# Designing an antibody Fv against a Rieske domain-containing protein

The target is a Rieske domain-containing protein from Cyanophyceae: MAKGQLLNKKSPLGPVLLIKEPGSNTITAVNPTCTHEGCTVKWKADEKILACPCHPGTFTSTGVVTNKPPKANLKTYQTKIEGNVILIKA

The starting Fv, with VH and VL each numbered sequentially: VH: EVQLVESGGGLVQPGGSLRLSCAASGFTLDDYSIHWVRQAPGKGLEWVASINLDIDIASYADSVKGRFTISADTSKNTAYLQMNSLRAEDTAVYYCAREDYDDDDDDDDDEDFYWGQGTLVTVSS VL: DIQMTQSPSSLSASVGDRVTITCRASQSFKNLYVAWYQQKPGKAPKLLIYSNNKLASGVPSRFSGSRSGTDFTLTISSLQPEDFATYYCQQYGEILLWTFGQGTKVELK

Predicted complex (target, then binder):
């Protein structure tokens, strides 16, 4: 299954999850730390949601909460293609 | 066993083109990032290009942008570096390497990198 | 971009010496990730240390990595004859972007 995601736990900004939705040219970037208890969310491309593996919390590709128990949105980052590299900005 | 085998190096004239291959075994390319690193004779390591197929992103060093293209063929489990408009300063041993980004519960089981043995590219008249 | 300035460029040491090699990051981030490689002439780089201080498989315990602020250090606690080589640091926390130090040649005195 195509994941549509790249998880970088080693980012200078802390954990960053890049998401490419099927059929989109846009890359979005979120902090994948679930706002409930801190599990790392995973992108489910066929459902177009970020799902917490620990609890039934879900988020949109832009980090907006869509299911309990999380109450706060995920942190998002700006993405920029500069020359031939992708840049992530808080 | 994870292995990366580079091939396609050789002697080429300035302005010419060459395509390097990085054949992977023991893992599936589309689960990892692949990087090309080069080393000119007597010089240090220089990162050249990277690709991740899951998000369809490639990145390049300034020294090669516009001339080199990184790609992959998942059906052959092989990454490629297409090198165009070659210059004498592109003379180097070219290595490919694998980087693992998908490691949620690493208890020191997996190393972050595996390298191939390199293929020599010589750009000379 | 995070640049890595590696020092010294070369050193001479005797068997049994403690050897220390340093890479300095150009920016101070809390989450910086550095790997260290050993390379002998005509060979591919061999991974020694990853994630700042994790020892790669099959690498002798005399090798260790550490961090203090923006300084990352590779230490060889007791130099062996097979340890003379060139060593490189690498920063790899940026997405699909690697940065290498300039290298340190360790010569047997």
């Amino acid at each position: 299954m195509a994941k549509g995601q790249l998880l970088n736990k080693k980012s200078p900004l802390g954990p960053v999850l890049l998401i490419k939705e099927p059929g989109s040219n846009t890359i979005t970037a979120v902090n994948p730390t679930c706002t409930h208890e801190g599990c790392t969310v995973k992108w489910k491309a066929d459902e177009k949601i970020l799902a917490c593996p620990c609890h039934p919390g879900t988020f949109t590709s832009t980090g907006v909460v869509t299911n309990k128990p999380p109450k706060a949105n995920l942190k998002t980052y700006q993405t920029k293609i500069e020359g031939n590299v992708i840049l992530i900005k808080a | 066993e994870v292995q990366l085998v580079e091939s396609g190096g050789g002697l080429v004239q300035p302005g010419g083109s060459l395509r390097l291959s990085c054949a992977a075994s023991g893992f599936t390319l589309d689960d990892y990032s692949i990087h090309w690193v080069r080393q000119a004779p007597g010089k240090g390591l220089e990162w050249v290009a990277s690709i991740n197929l899951d998000i369809d992103i490639a990145s390049y060093a300034d020294s090669v942008k516009g001339r080199f293209t990184i790609s992959a063929d998942t059906s052959k489990n092989t990454a490629y570096l297409q090198m165009n408009s070659l210059r004498a300063e592109d003379t180097a041993v070219y290595y490919c390497a694998r980087e693992d980004y998908d490691d949620d519960d690493d208890d020191d089981d997996d190393e972050d990198f595996y390298w191939g043995q390199g293929t020599l590219v010589t750009v000379s008249s | 971009d995070i640049q890595m300035t590696q020092s010294p460029s070369s050193l001479s040491a005797s068997v049994g010496d403690r050897v220390t090699i340093t890479c300095r990051a150009s920016q101070s981030f809390k989450n910086l990730y550095v790997a260290w490689y050993q390379q002998k002439p005509g060979k591919a780089p061999k991974l020694l240390i990853y994630s700042n201080n994790k020892l790669a498989s099959g690498v002798p315990s005399r090798f260790s990595g550490s961090r203090s602020g923006t300084d990352f250090t590779l230490t060889i606690s007791s130099l062996q004859p097979e340890d003379f080589a060139t060593y490189y640091c690498q920063q790899y926390g940026e997405i699909l972007l690697w940065t290498f130090g300039q290298g340190t040649k360790v010569e047997l005195k």

All structures and outcomes here are computed predictions, untested by experiment.

## 1. What does VH Ile57Leu do?

Ile57 lies in CDR-H2 and has no assignable contacts, because the starting design cannot be placed reliably on the target. The prediction is essentially unchanged, so the start remains the running best. Leu57 is modelled against the target's Ile27 and Ile86, but exchanging one aliphatic side chain for its isomer brings no clear advantage.

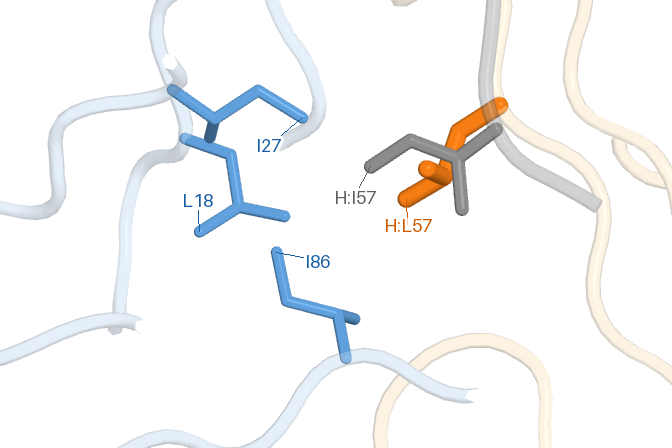
VH Ile57Leu with target Leu18, Ile27 and Ile86, showing the old side chain in gray, the new one in orange and target residues in blue. These views use one predicted model apiece and draw its polar contacts as dashes; the description keeps to bonds found in a majority of the models.

## 2. How does VH Asp105Tyr/VL Gly93Lys fare?

An acid in CDR-H3 becomes aromatic and a glycine in CDR-L3 becomes basic, with neither old residue having a known partner. The result is a predicted loss. The variant has no dependable position on the target, so contacts cannot explain why.

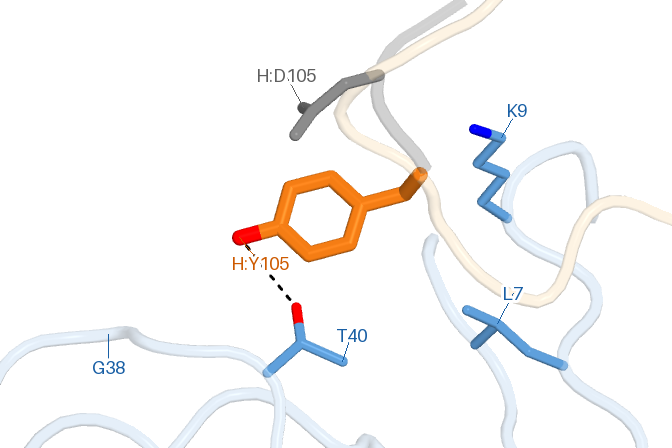
VH Asp105Tyr with target Leu7, Lys9, Gly38 and Thr40, the old binder overlaid on the new pose.

## 3. What about VH Asp102Ser/VL Gly93Ala?

These smaller replacements remove a charge from CDR-H3 and add a methyl group to CDR-L3, again at sites without established contacts. They give a predicted loss against the start. How the variant would sit on the target remains uncertain.

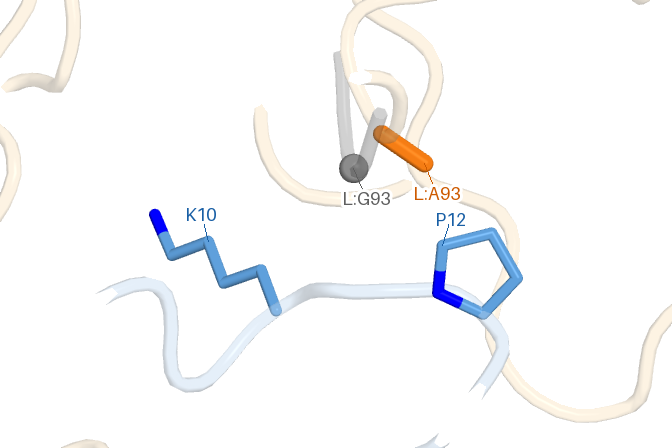
VL Gly93Ala with target Lys10 and Pro12.

## 4. What comes of VH Asn52Trp/Asp103Glu?

Asn52 in CDR-H2 takes on a large ring, and Asp103 in CDR-H3 grows by one carbon. Neither has a defined partner beforehand. A predicted loss follows, with no trustworthy interface to show which replacement is responsible.

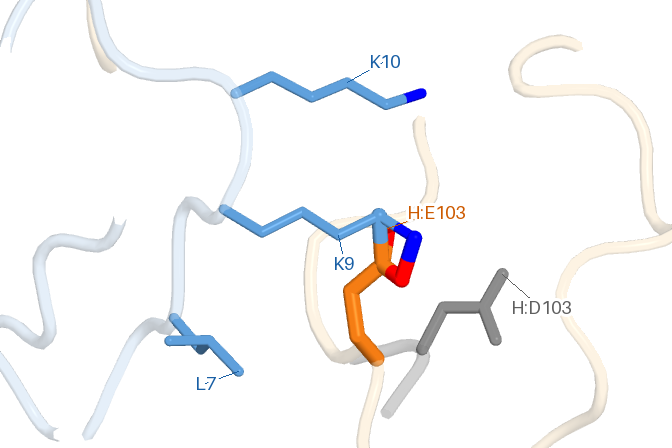
VH Asp103Glu with target Leu7, Lys9 and Lys10.

## 5. What happens with VL Tyr92Phe/Ile95Arg?

In CDR-L3, whose contacts are undetermined, Tyr92 gives up its hydroxyl and the nonpolar Ile95 becomes positively charged. This step is a predicted loss. The Fv finds no settled placement, leaving the cause open.

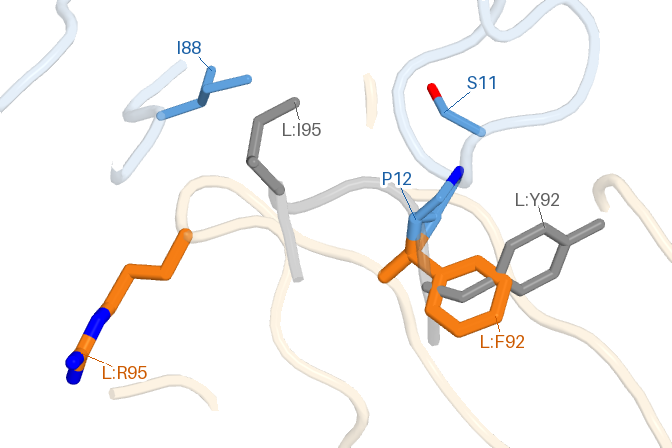
VL Tyr92Phe/Ile95Arg with target Ser11, Pro12 and Ile88, the old binder overlaid on the new pose.

## 6. How does VH Asn52Ile/Asp104Trp compare?

Two polar residues without known partners, in CDR-H2 and CDR-H3, become hydrophobic. Compared with the running best, the pair brings a predicted loss. The added nonpolar surface does not produce a well-defined complex.

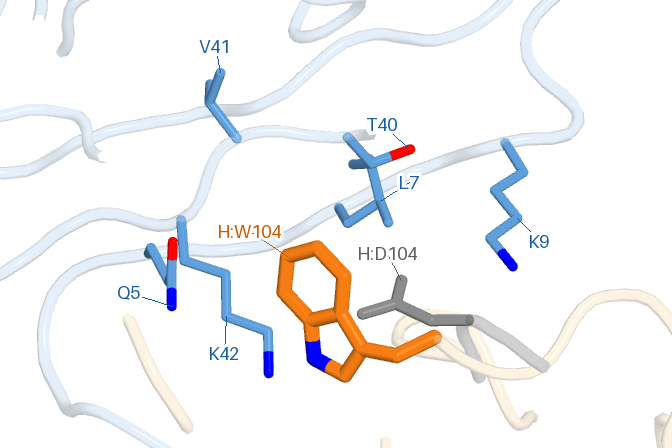
VH Asp104Trp with target Gln5, Leu7, Lys9, Thr40, Val41 and Lys42.

## 7. What does VL Ile95Ala do?

This replacement trims Ile95 in CDR-L3, which has no assigned contacts, to a methyl group. The outcome is a predicted loss. No contacts can be trusted for the alanine either, so there is no structural explanation.

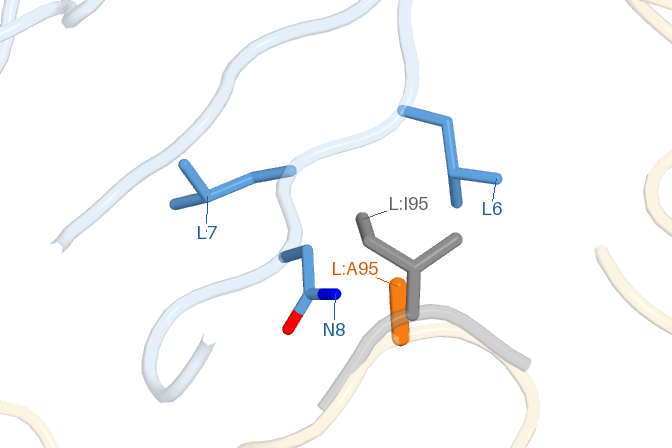
VL Ile95Ala with target Leu6, Leu7 and Asn8, the old binder overlaid on the new pose.

## 8. What follows from VH Asp112Tyr/VL Tyr33Arg?

CDR-H3 trades an acid for a ring while CDR-L1 trades a ring for a base, both at sites with unresolved contacts. Together they produce a predicted loss. The Fv is now less negatively charged, but its position on the target stays unclear.

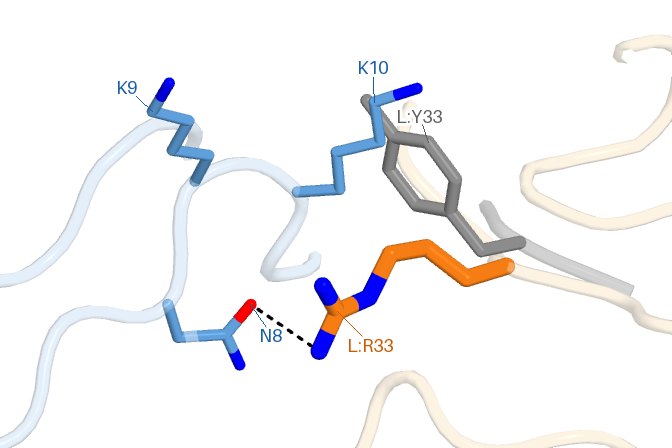
VL Tyr33Arg with target Asn8, Lys9 and Lys10.

## 9. How does VH Asp100Lys/VL Phe29Lys fare?

Lysines replace an acid in CDR-H3 and an aromatic residue in CDR-L1, neither with an identifiable partner. The step ends in a predicted loss, and the unmodified start is still the running best. No reliable complex emerges to suggest a reason.

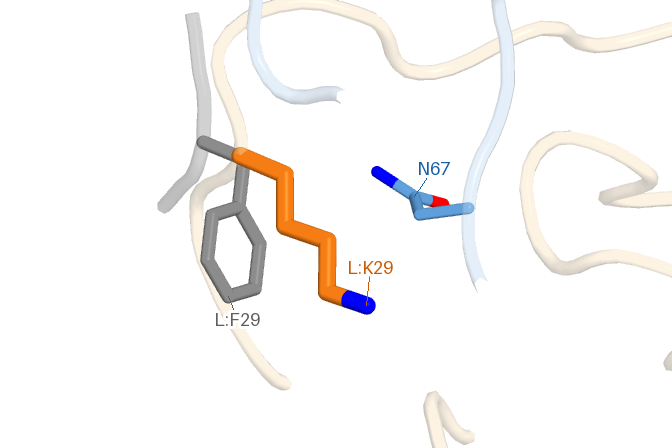
VL Phe29Lys with target Asn67, the old binder overlaid on the new pose.

## 10. What about VL Ile95Phe?

The branched side chain of Ile95 in CDR-L3, still without defined contacts, becomes an aromatic ring. This gives a large predicted gain, and the variant becomes the running best.

The Fv now has a clear placement, with Phe95 lying against the target's Leu6, Asn8, Val16, Leu18 and Ile88. All five are strand residues, and four are aliphatic. A broad, nonpolar ring probably covers this patch well enough to anchor the complex. That reading also fits the earlier residues at this position: isoleucine and alanine offer less surface, and arginine would bring a charge to a mostly oily site.

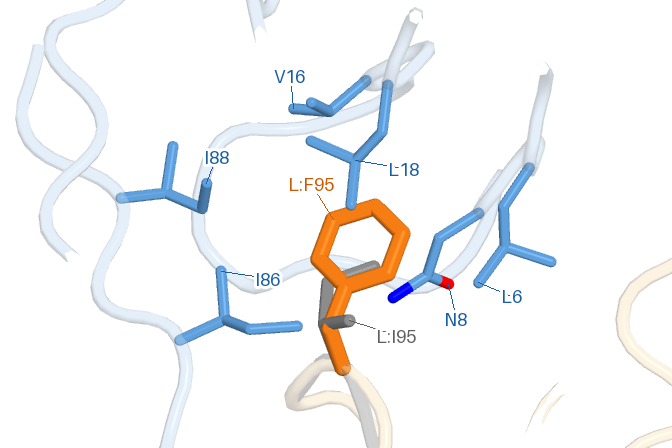
VL Ile95Phe with target Leu6, Asn8, Val16, Leu18, Ile86 and Ile88.

## 11. What comes of VH Asn52Tyr/Ile55Leu?

Both positions belong to CDR-H2. In the running best, Asn52 touches target Leu6, while Ile55 meets target Gly4, Gln5, Leu6, Leu18, Ile19, Lys20 and Ile27. The pair yields a predicted gain and is carried forward.

Tyr52 keeps the Leu6 contact and adds a hydrogen bond to the backbone of target Gln5. Leu55 rests against target Gly4, Gln5 and Leu18, and its backbone hydrogen-bonds to target Lys20. Nearby, VH Asp54 now touches target Ala2 and exchanges a backbone-to-backbone bond with target Gly4 for side-chain bonds to the backbone of Lys3 and Gly4. The salt bridge from VH Asp56 to target Lys20 disappears, as does the contact between VH Ser59 and target Val85.

The new hydrogen bonds along the target's N-terminal stretch may outweigh what is given up, though neither replacement can be credited alone.

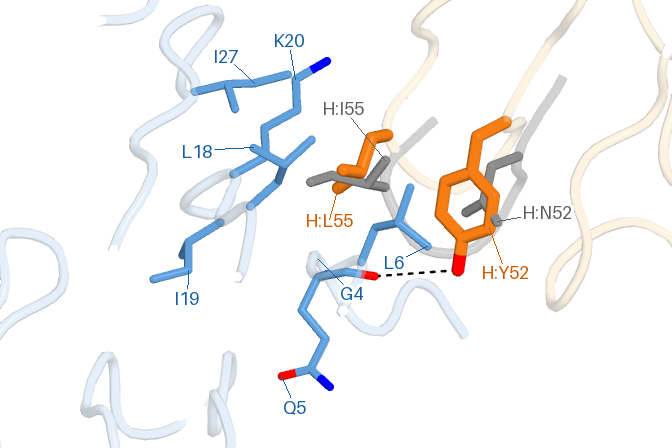
VH Asn52Tyr/Ile55Leu with target Gly4, Gln5, Leu6, Leu18, Ile19, Lys20 and Ile27.

## 12. What does VL Phe95Tyr do?

This step adds a hydroxyl to the ring that covers target Leu6, Asn8, Val16, Leu18 and Ile88. The predicted loss is large, and Phe95 stays.

With tyrosine, the Fv can no longer be placed reliably. Burying a hydroxyl is costly unless it finds a hydrogen-bond partner, and the extra atom also needs room. Either problem could explain why the patch distinguishes between such similar rings.

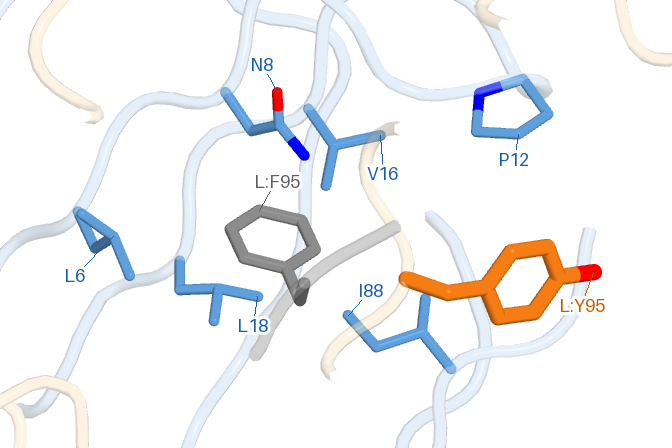
VL Phe95Tyr with target Leu6, Asn8, Pro12, Val16, Leu18 and Ile88, the variant overlaid on the earlier design's pose.

## 13. How does VL Phe29Val compare?

Phe29 in CDR-L1 leans on target Pro12, and valine is a shorter nonpolar substitute. The prediction comes out about level, so the running best keeps phenylalanine.

Val29 only grazes Pro12, and the salt bridge to target Lys10 passes from VH Asp112 to VH Glu111. The ring's contact with the proline seems to matter little, and the lysine can apparently pair with either neighbouring acid.

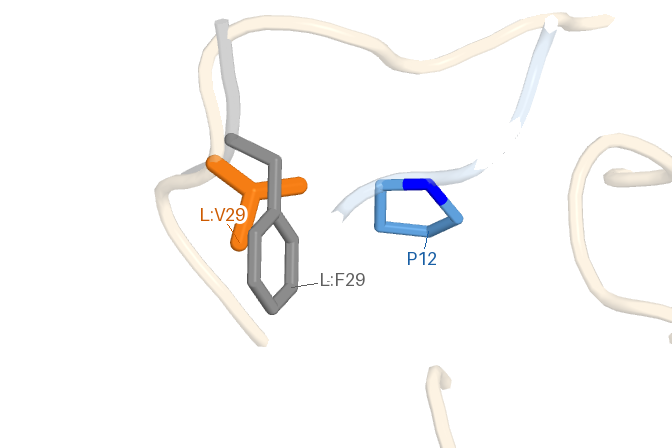
VL Phe29Val with target Pro12.

## 14. What happens with VH Leu29Val/Ser33Val?

Two CDR-H1 residues become valine, and neither has a consistent contact with the target beforehand. A predicted gain makes this variant the running best.

Val29 still makes no steady contact, and Val33 just brushes target Leu6, so the contacts explain little. The valines might adjust the loop's shape or its support for neighbouring loops, but their separate effects are unknown.

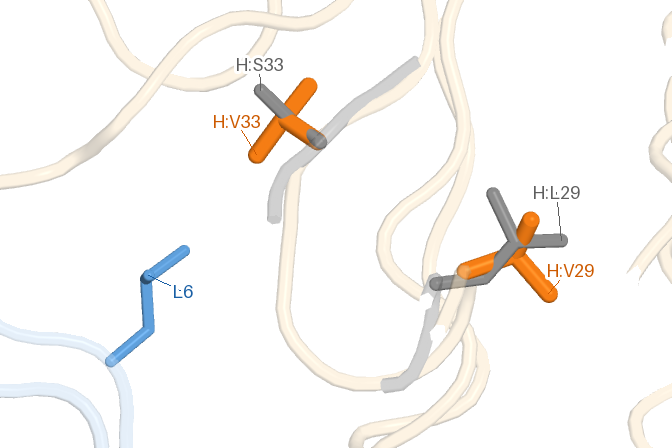
VH Leu29Val/Ser33Val with target Leu6.

## 15. What follows from VH Ile57Tyr/VL Phe95Asn?

VH Ile57, which sits against target Ile27 and Ile86, becomes aromatic. VL Phe95, on target Leu6, Asn8, Val16, Leu18 and Ile88, becomes a small amide. The combination causes a large predicted loss, and neither replacement is kept.

The variant has no dependable placement. Removing the ring from the hydrophobic patch is a likely cause, given steps 10 and 12, although Tyr57 may also contribute.

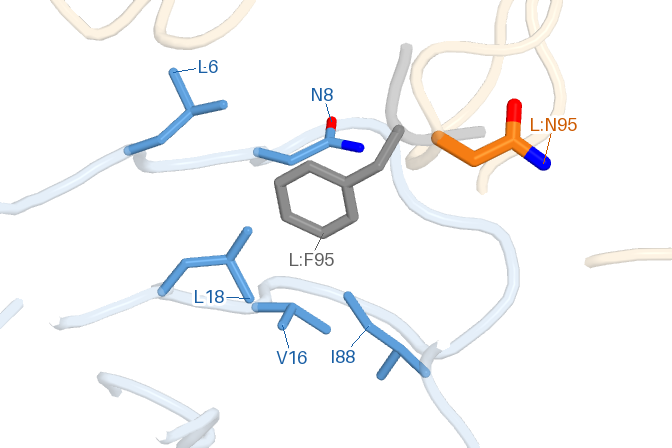
VL Phe95Asn with target Leu6, Asn8, Val16, Leu18 and Ile88, the variant overlaid on the earlier design's pose.

## Which design comes out best?

The best design is the one from step 14, carrying VH Leu29Val/Ser33Val/Asn52Tyr/Ile55Leu and VL Ile95Phe. It shows a large predicted gain over the start, and its interface is modelled with confidence.

Its sequence is: VH: EVQLVESGGGLVQPGGSLRLSCAASGFTVDDYVIHWVRQAPGKGLEWVASIYLDLDIASYADSVKGRFTISADTSKNTAYLQMNSLRAEDTAVYYCAREDYDDDDDDDDDEDFYWGQGTLVTVSS VL: DIQMTQSPSSLSASVGDRVTITCRASQSFKNLYVAWYQQKPGKAPKLLIYSNNKLASGVPSRFSGSRSGTDFTLTISSLQPEDFATYYCQQYGEFLLWTFGQGTKVELK

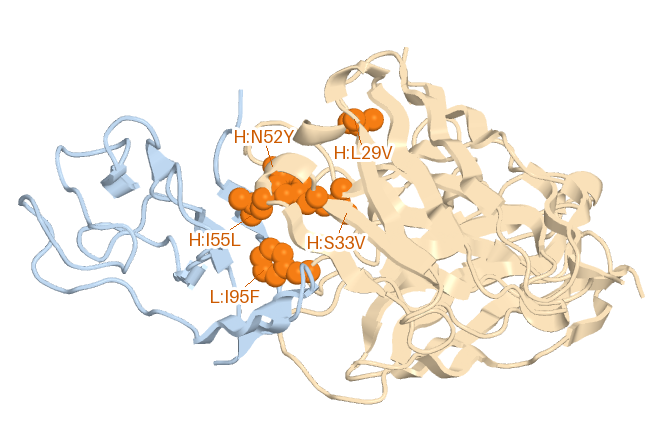
The whole final complex, with the target in pale blue, the binder in pale orange and side chains that differ from the start as orange spheres.

## What does this target want from a binder?

Above all, the predictions favor a nonpolar aromatic ring on the target's strand surface formed by Leu6, Asn8, Val16, Leu18 and Ile88. VL Phe95 supplies it, and is the only replacement that gives a predicted gain when made alone. VH Tyr101 also lies against Leu6 and Asn8.

Next, they favor a CDR-H2 that combines hydrophobic contact with hydrogen bonds to the target's backbone. VH Tyr52 and Asp54 offer polar groups to the main chain from target Lys3 to Gln5. The aliphatic VH Leu55 and Ile57 between them cover target Leu18, Ile27 and Ile86. Further along, VH Ala58 pairs backbone to backbone with target Asn84, and the framework residue VH Tyr60 meets target Val85. Valines at VH 29 and 33 are favored as a pair, despite little direct contact.

On the target's loop, Lys10 is met by an acid, VH Asp112, and by the rings of VL Tyr33 and Tyr92. Target Pro12 touches VL Glu94 and Phe29, where a smaller valine is tolerated.

The predictions argue most strongly against a polar group at VL 95, even a single added hydroxyl. Alanine there is also disfavored, as are the combinations containing arginine or asparagine. None of the bulk or charge changes tried elsewhere improves the starting design, which suggests covering the hydrophobic patch first and then refining the hydrogen bonds around it.